Designing an antibody against a Sphingomonas AlpA family protein

The surface this antibody Fv covers runs along a helix, through an acidic loop and onto a short strand of its target, an AlpA family phage regulatory protein from Sphingomonas. All structures here are models, and computation alone decides whether an edit strengthens, weakens or maintains binding.

Target: MSAANRIEGRAGGDAFEPISVRIPTAVAMTGFSRSRIYELIATGEIEIAKDRRSTLILVSSLREAVRRRIVARDLPIG

Starting design: VH: DVQLKQSGSSLVQPSQSLSVTCTVSGFSLTSVSVHWVRQSPGKGLEWLGVIRSRGSTNYNAAFISRLSITKDNSKSQVFFKMNSLQARDTAIYYCARQDVRRGGIIGMDYWGQGTSVTVSS VL: DIQVTQTPSSLSASLGGKVTITCKTSQDVLNLLAWYQHKPGKGPRLLIHYASRLAPGIPSRFSGSGSGRDYSFSISNLEPEDIATYYCLQLILEWTFGGGTKLEIK

Backbone model:
């Protein structure tokens, strides 16, 4: 994710972490391809919610999907 | 050893609610998604919705106003509730597992035995 | 909102023969498409996932192919136990079954 996506001017020095993101943002945040994001949604590893026509990815599930792919050691999917 | 056992057949009056319990064994509800699918004479198989390992849900848009899926991980139970049934909701209702742990299967691999639901006229 | 058109709605074939069933989707489904067998009195059985991958324990006379919006499923060396209704399922977000294909064997 590029620095251009960060929120400026927030107190405490850190941007607020979003609870959910749309699919293009999930692609940008993780470096996963759009195709890979849809695969992870289909397997259930990434969790979504619907808001009218919008698909929102639950950021906690997205972070866990990235964490499981850390090279040092794979953790069991729980 | 993987099993999904559903509550038995129901006769439901028009406009009443359907409740089906899916009790699982051989795996933890924290490692799977559980889907609900029905089979009706007019439409064949129809996907209704899912409850995921972390408890989030997604529903077929045609049912979202009258469908609720919940679960109790400690009891290994998933609860399906659909309100305002009409004659066209007469169908066999299934719960089905998607095992997140296996990573390679994209789809529902194990199914309950089905719950036959008749909405009386 | 992805529409799935499965053809044919029914077909009849001889033992030992081959049949092919197609599913067309209104949008690219990125190979996220599965094929199920459904027999009366039983839950559906997963045959093919990810367009072309055999599910565990499924014989290789079942096969799947396709990409984008156009997918095919075939059964070769038809056997009596293949009498069933077959469904494709697209798995982009809100899952959608095709209308089904009833297979009869004479």

Antibody residues carry the prefix H: (heavy chain) or L: (light chain) and are numbered sequentially along each chain; target residues have no prefix. Initially, the light chain lies against the helix around Tyr38, Glu39 and Ala42, CDR-H3 covers Thr43 and Gly44, and CDR-H2 meets the loop residue Glu47 and the strand residue Ile48. Each mutant is built from and compared with the incumbent, the best design so far.

1. H:S31T + H:S56N + L:L32V comes out far behind in the prediction, with no reliable pose. In the starting design H:Ser31 has no steady contact, H:Ser56 hydrogen-bonds to Glu47, and L:Leu32 rests on Tyr38, Glu39 and Ala42. The shorter valine may not span that helix face, but any of the edits could be responsible.

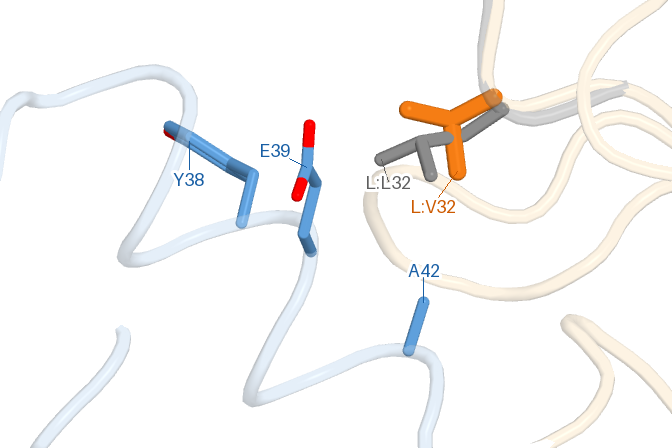
L:L32V overlaid on the earlier pose beside Tyr38, Glu39 and Ala42, with the old side chain gray, the new one orange and target residues blue. Only one of the repeated predictions is pictured each time, with dashes for its possible hydrogen bonds; the discussion ignores those that don't recur across predictions.

2. H:R54L + H:R102I outperforms the starting design in silico and becomes the incumbent. In CDR-H2, leucine keeps the arginine's packing and backbone hydrogen bond with Glu47 but gives up Ser60, Ser61 and Glu64. In CDR-H3, H:Arg102 had no steady partner, whereas isoleucine lies against Arg68 and Arg69. It plausibly suits their aliphatic stems without bringing a like charge, though the credit cannot be divided between the edits.

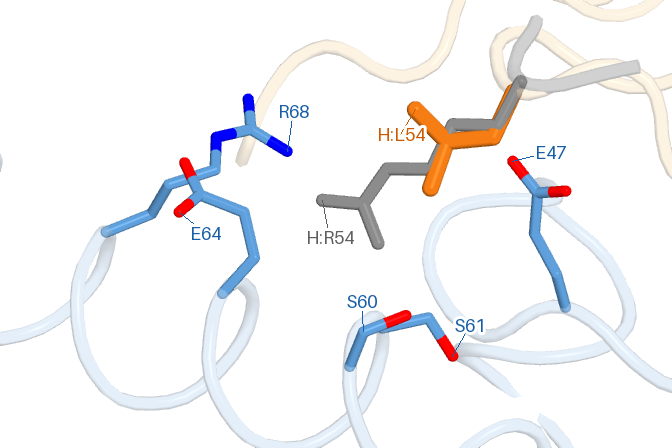
H:R54L with Glu47, Ser60, Ser61, Glu64 and Arg68.

3. H:L54S is expected to hurt. Serine hydrogen-bonds to Glu47, but the leucine's packing and backbone bond disappear, as do Glu47 contacts from H:Ser53 and H:Ser56. A larger nonpolar side chain may help seat the whole loop around the glutamate.

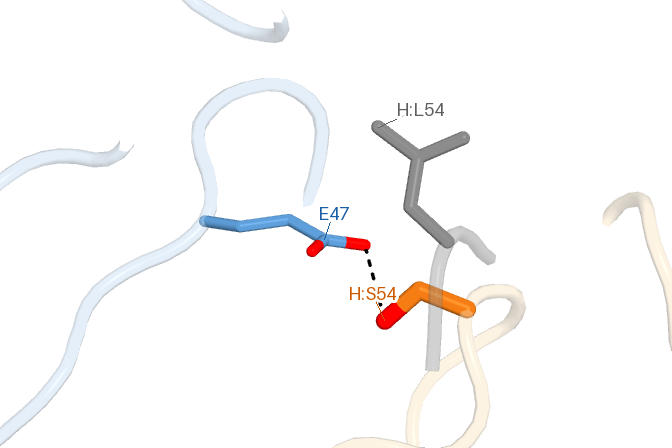
H:L54S beside Glu47.

4. H:S56R is disfavored by the calculation. The serine packs against Glu47 and bonds to it through both backbone and side chain; arginine instead bonds to the Ile48 backbone. H:Ser53 and H:Leu54 also lose bonds to Glu47. Despite its complementary charge, arginine seems to disrupt a network that a small hydroxyl supports.

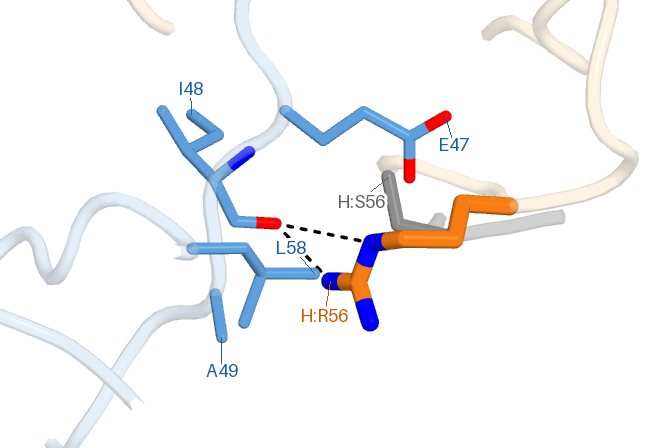
H:S56R with Glu47, Ile48, Ala49 and Leu58.

5. H:I106V + L:L91Y is predicted to be severely damaging and yields no trustworthy pose. H:Ile106 in CDR-H3 sits against Thr43, and L:Leu91 in CDR-L3 grazes Ala42. Shortening one might open a gap, and enlarging the other might crowd the helix; this mutant cannot tell the two apart.

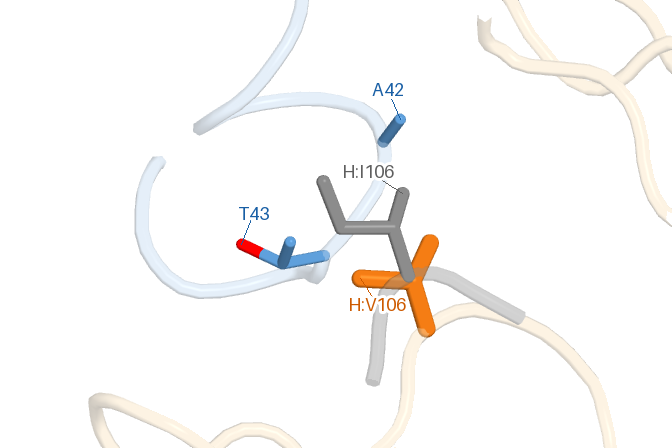
H:I106V near Ala42 and Thr43.

6. H:G55W + H:I102V + L:L93R underperforms badly in silico, leaving the pose uncertain. The edits add bulk where H:Gly55 skims Glu47, trim the side chain lying on Arg68 and Arg69, and put a charge where L:Leu93 meets Tyr38 and Ile41. Each is a plausible liability.

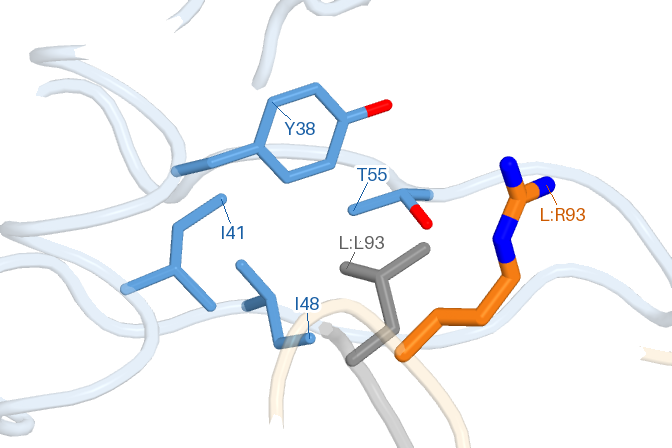
L:L93R with Tyr38, Ile41, Ile48 and Thr55.

7. L:L30G is strongly disfavored by the calculation, which finds no dependable pose. The leucine in CDR-L1 packs against Tyr38. Glycine removes that nonpolar surface and may also loosen the loop. Because this edit comes alone, the loss can be assigned to position L:30.

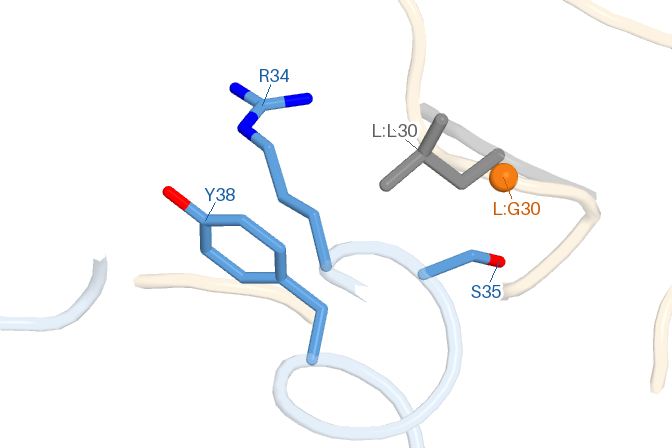
L:L30G overlaid on the earlier pose near Arg34, Ser35 and Tyr38.

8. L:L30F comes out behind in the prediction, though by less than glycine. Phenylalanine keeps Tyr38 and adds Ser35, yet across the interface H:Ser53, H:Leu54 and H:Ser56 each lose a contact with Glu47. The larger ring may shift the whole antibody, so a local gain need not improve the complex.

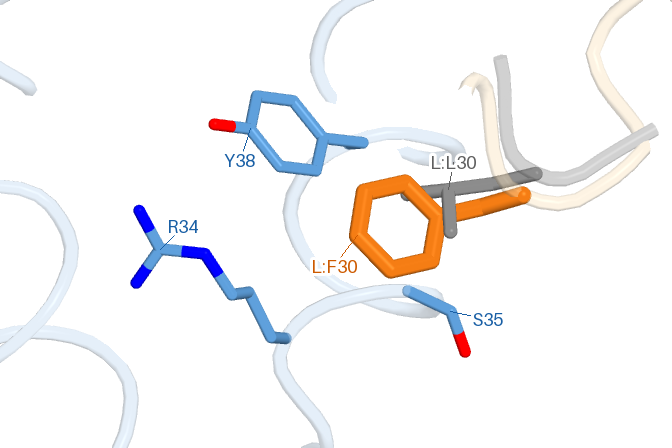
L:L30F with Arg34, Ser35 and Tyr38.

9. H:D99E + H:I102G is predicted to be damaging. Glutamate at H:99 only brushes Thr43, as aspartate did. Glycine abandons the isoleucine's contacts with Arg68 and Arg69, and H:Arg101 now presses against Arg68, placing like charges together. Lost packing and repulsion are likely causes, although neither edit is isolated.

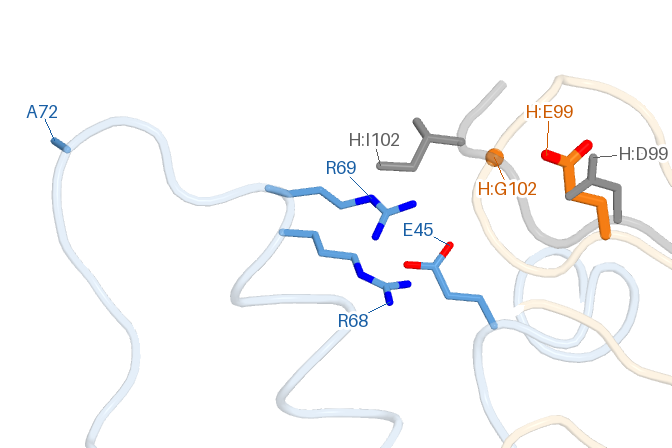
H:I102G + H:D99E with Glu45, Arg68, Arg69 and Ala72.

10. H:V100K is predicted to be advantageous and becomes the incumbent. Lysine preserves the valine's contact with Gly44 and its backbone hydrogen bond to Arg68, while extending onto Glu45. A long, positive side chain probably suits this acidic loop, although the modelled gain is packing rather than a salt bridge.

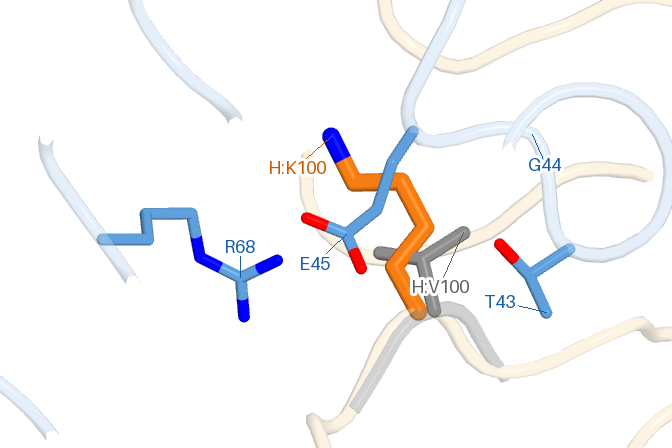
H:V100K with Thr43, Gly44, Glu45 and Arg68.

11. H:N58S + L:L32F + L:L93Q falls far behind in the prediction and has no convincing pose. H:Asn58 only grazes Ile48 and Lys50, but L:Leu32 covers Tyr38 and Glu39, and L:Leu93 covers Tyr38 and Ile41. Making one leucine bulkier and the other polar may spoil the fit around Tyr38.

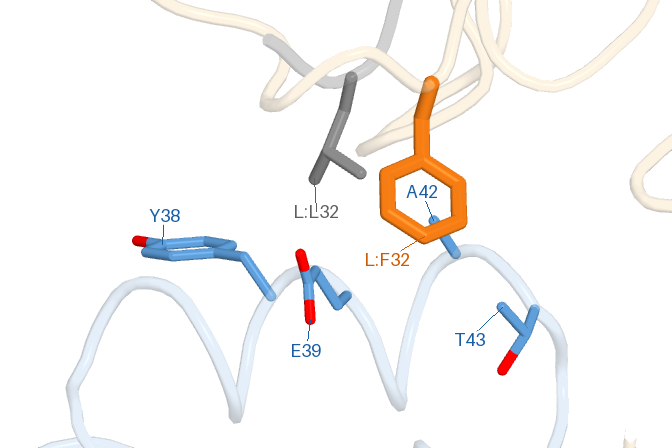
L:L32F with Tyr38, Glu39, Ala42 and Thr43.

12. H:L54R + L:A55Q is expected to hurt greatly. Position L:55 has no steady contact before or after. The restored H:Arg54 forms a salt bridge to Glu47, as does H:Lys100, but the backbone bonds from H:53, H:54 and H:56 to that glutamate vanish. Charge pairing seems a poor substitute for those bonds, though an indirect effect of the glutamine remains possible.

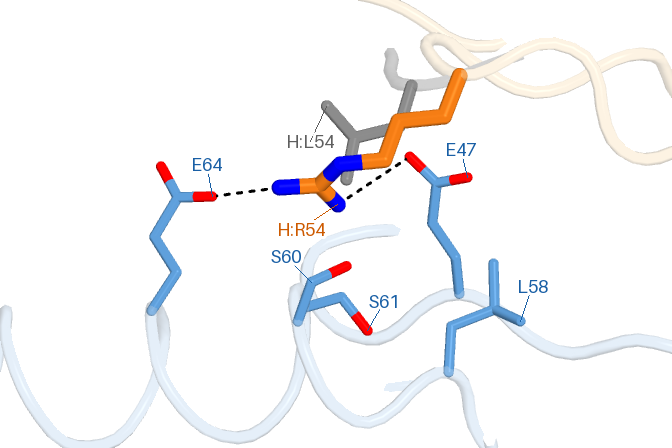
H:L54R with Glu47, Leu58, Ser60, Ser61 and Glu64.

13. H:I102Y underperforms by a wide margin in silico. Isoleucine packs against Arg68 and Arg69, whereas tyrosine finds no lasting contact, and H:Lys100 loses its backbone bond to Arg68. Aromatic rings can stack on arginine, but this site appears to prefer a compact aliphatic group.

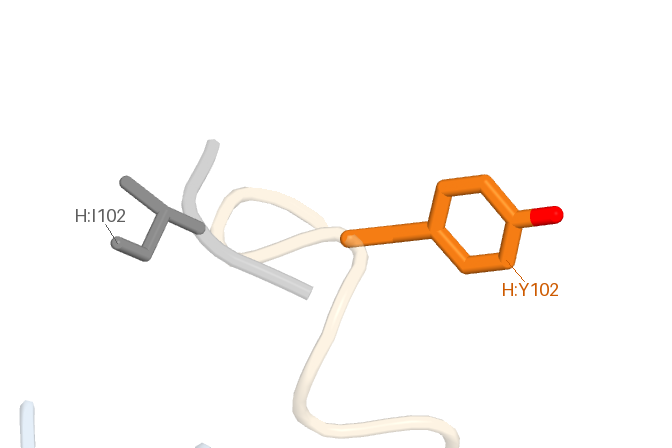
H:I102Y, with the old binder overlaid on the new pose and no target residue near enough to draw.

14. H:R101E + L:L91I is heavily disfavored by the calculation. H:Arg101 only skims Arg68, and glutamate, despite its opposite charge, makes no steady contact. At L:91, isoleucine turns a glancing touch on Ala42 into packing. These contacts do not explain so large a loss.

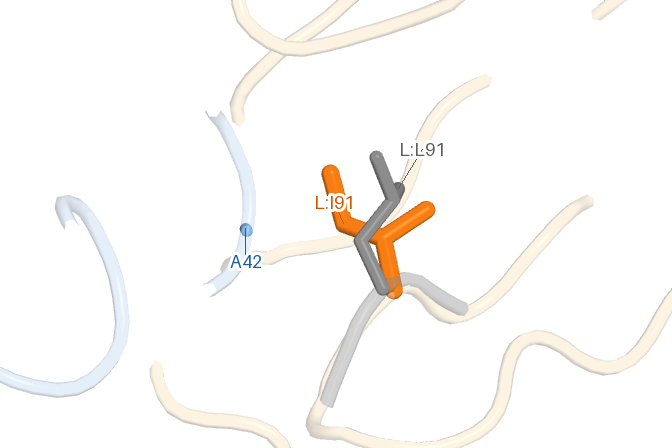
L:L91I beside Ala42.

15. H:R52Y + H:S53G + L:L91M comes out ahead in the prediction and becomes the incumbent. Tyrosine gives up the arginine's hydrogen bond to the Ile48 backbone, keeps its packing on Glu47 and Ile48, and adds Gly44. Glycine retains the backbone bond to Glu47 without the serine's side-chain bond. Methionine settles onto Ala42, and H:Leu54 now reaches Leu58 and Ser61. Broader packing may outweigh the lost bonds, but no single edit can claim the gain.

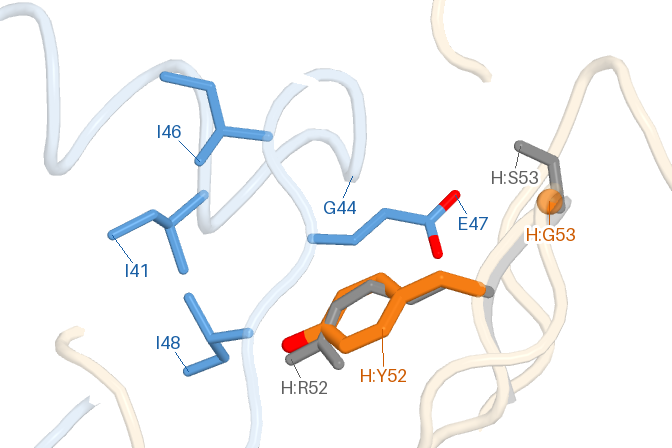
H:R52Y + H:S53G with Ile41, Gly44, Ile46, Glu47 and Ile48.

16. H:Y52W + H:D99I + L:E94Y is predicted to be highly damaging. Tryptophan keeps Glu47 and Ile48 but loses Gly44. H:99 still only brushes Thr43, while L:Tyr94 packs against Lys50, which the glutamate merely grazed. H:Leu54 leaves Leu58, H:Asn58 leaves Ile48, and H:Lys100 loses its bond to Arg68. The larger ring may displace its neighbors, though either lost acidic residue could also matter.

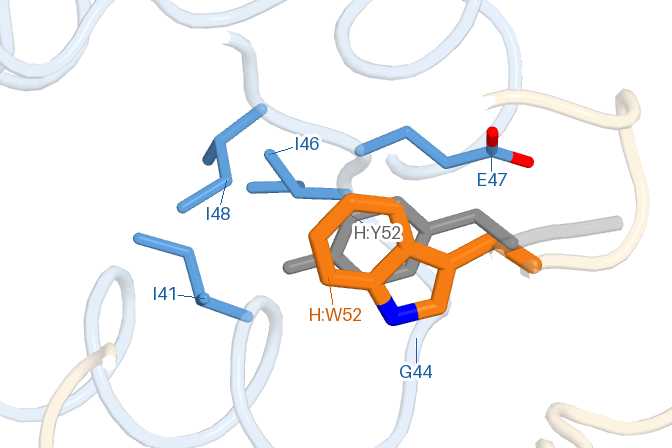
H:Y52W with Ile41, Gly44, Ile46, Glu47 and Ile48.

17. H:Y52F + H:L54M + L:Y50K is predicted to be tolerated, finishing about level with the incumbent, which stays. Phenylalanine touches the same residues as tyrosine, suggesting that the ring matters more than the hydroxyl. Methionine keeps the leucine's contacts and adds Ser60 and Glu64. In CDR-L2, lysine trades the tyrosine's hydrogen bond and packing with Glu39 for a salt bridge. Gains and losses may cancel.

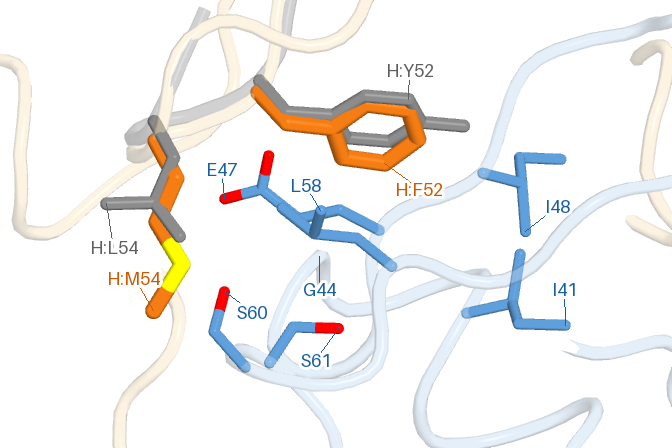
H:L54M + H:Y52F with Gly44, Glu47, Ile48, Leu58, Ser60 and Ser61.

The best design is mutant 15, which carries H:R52Y + H:S53G + H:R54L + H:V100K + H:R102I + L:L91M. It comes out far ahead of the start in the prediction, and its interface is modelled with confidence.

Final design: VH: DVQLKQSGSSLVQPSQSLSVTCTVSGFSLTSVSVHWVRQSPGKGLEWLGVIYGLGSTNYNAAFISRLSITKDNSKSQVFFKMNSLQARDTAIYYCARQDKRIGGIIGMDYWGQGTSVTVSS VL: DIQVTQTPSSLSASLGGKVTITCKTSQDVLNLLAWYQHKPGKGPRLLIHYASRLAPGIPSRFSGSGSGRDYSFSISNLEPEDIATYYCLQMILEWTFGGGTKLEIK

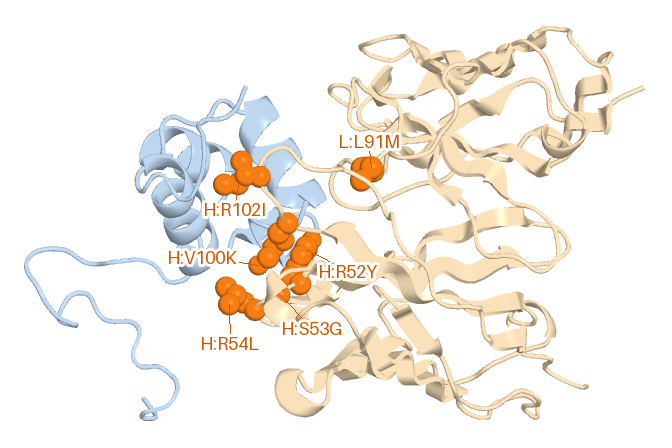
The whole final complex, with the target pale blue, the binder pale orange and side chains that differ from the start as orange spheres.

Along the helix bearing Tyr38, the predictions favor medium-sized nonpolar side chains. Leucine at L:30 beats both glycine and phenylalanine. Leucines at L:32 and L:93, L:Ile92, L:Met91, L:Trp95 and H:Ile106 complete the cover, with less direct evidence for each, while L:50 supplies a polar partner for Glu39.

Around Glu47, they favor backbone hydrogen bonds from CDR-H2, supported by serine at H:56, leucine or perhaps methionine at H:54, and a single aromatic ring at H:52 spanning Gly44 to Ile48. In CDR-H3, they favor lysine at H:100 reaching Glu45 and isoleucine at H:102 against Arg68 and Arg69.

The predictions argue against serine at H:54, tyrosine at H:102 and arginine at H:56, and probably against arginine at H:54 or glycine at H:102. On this target, an added salt bridge or larger ring is not expected to pay if it costs the hydrogen bonds around Glu47.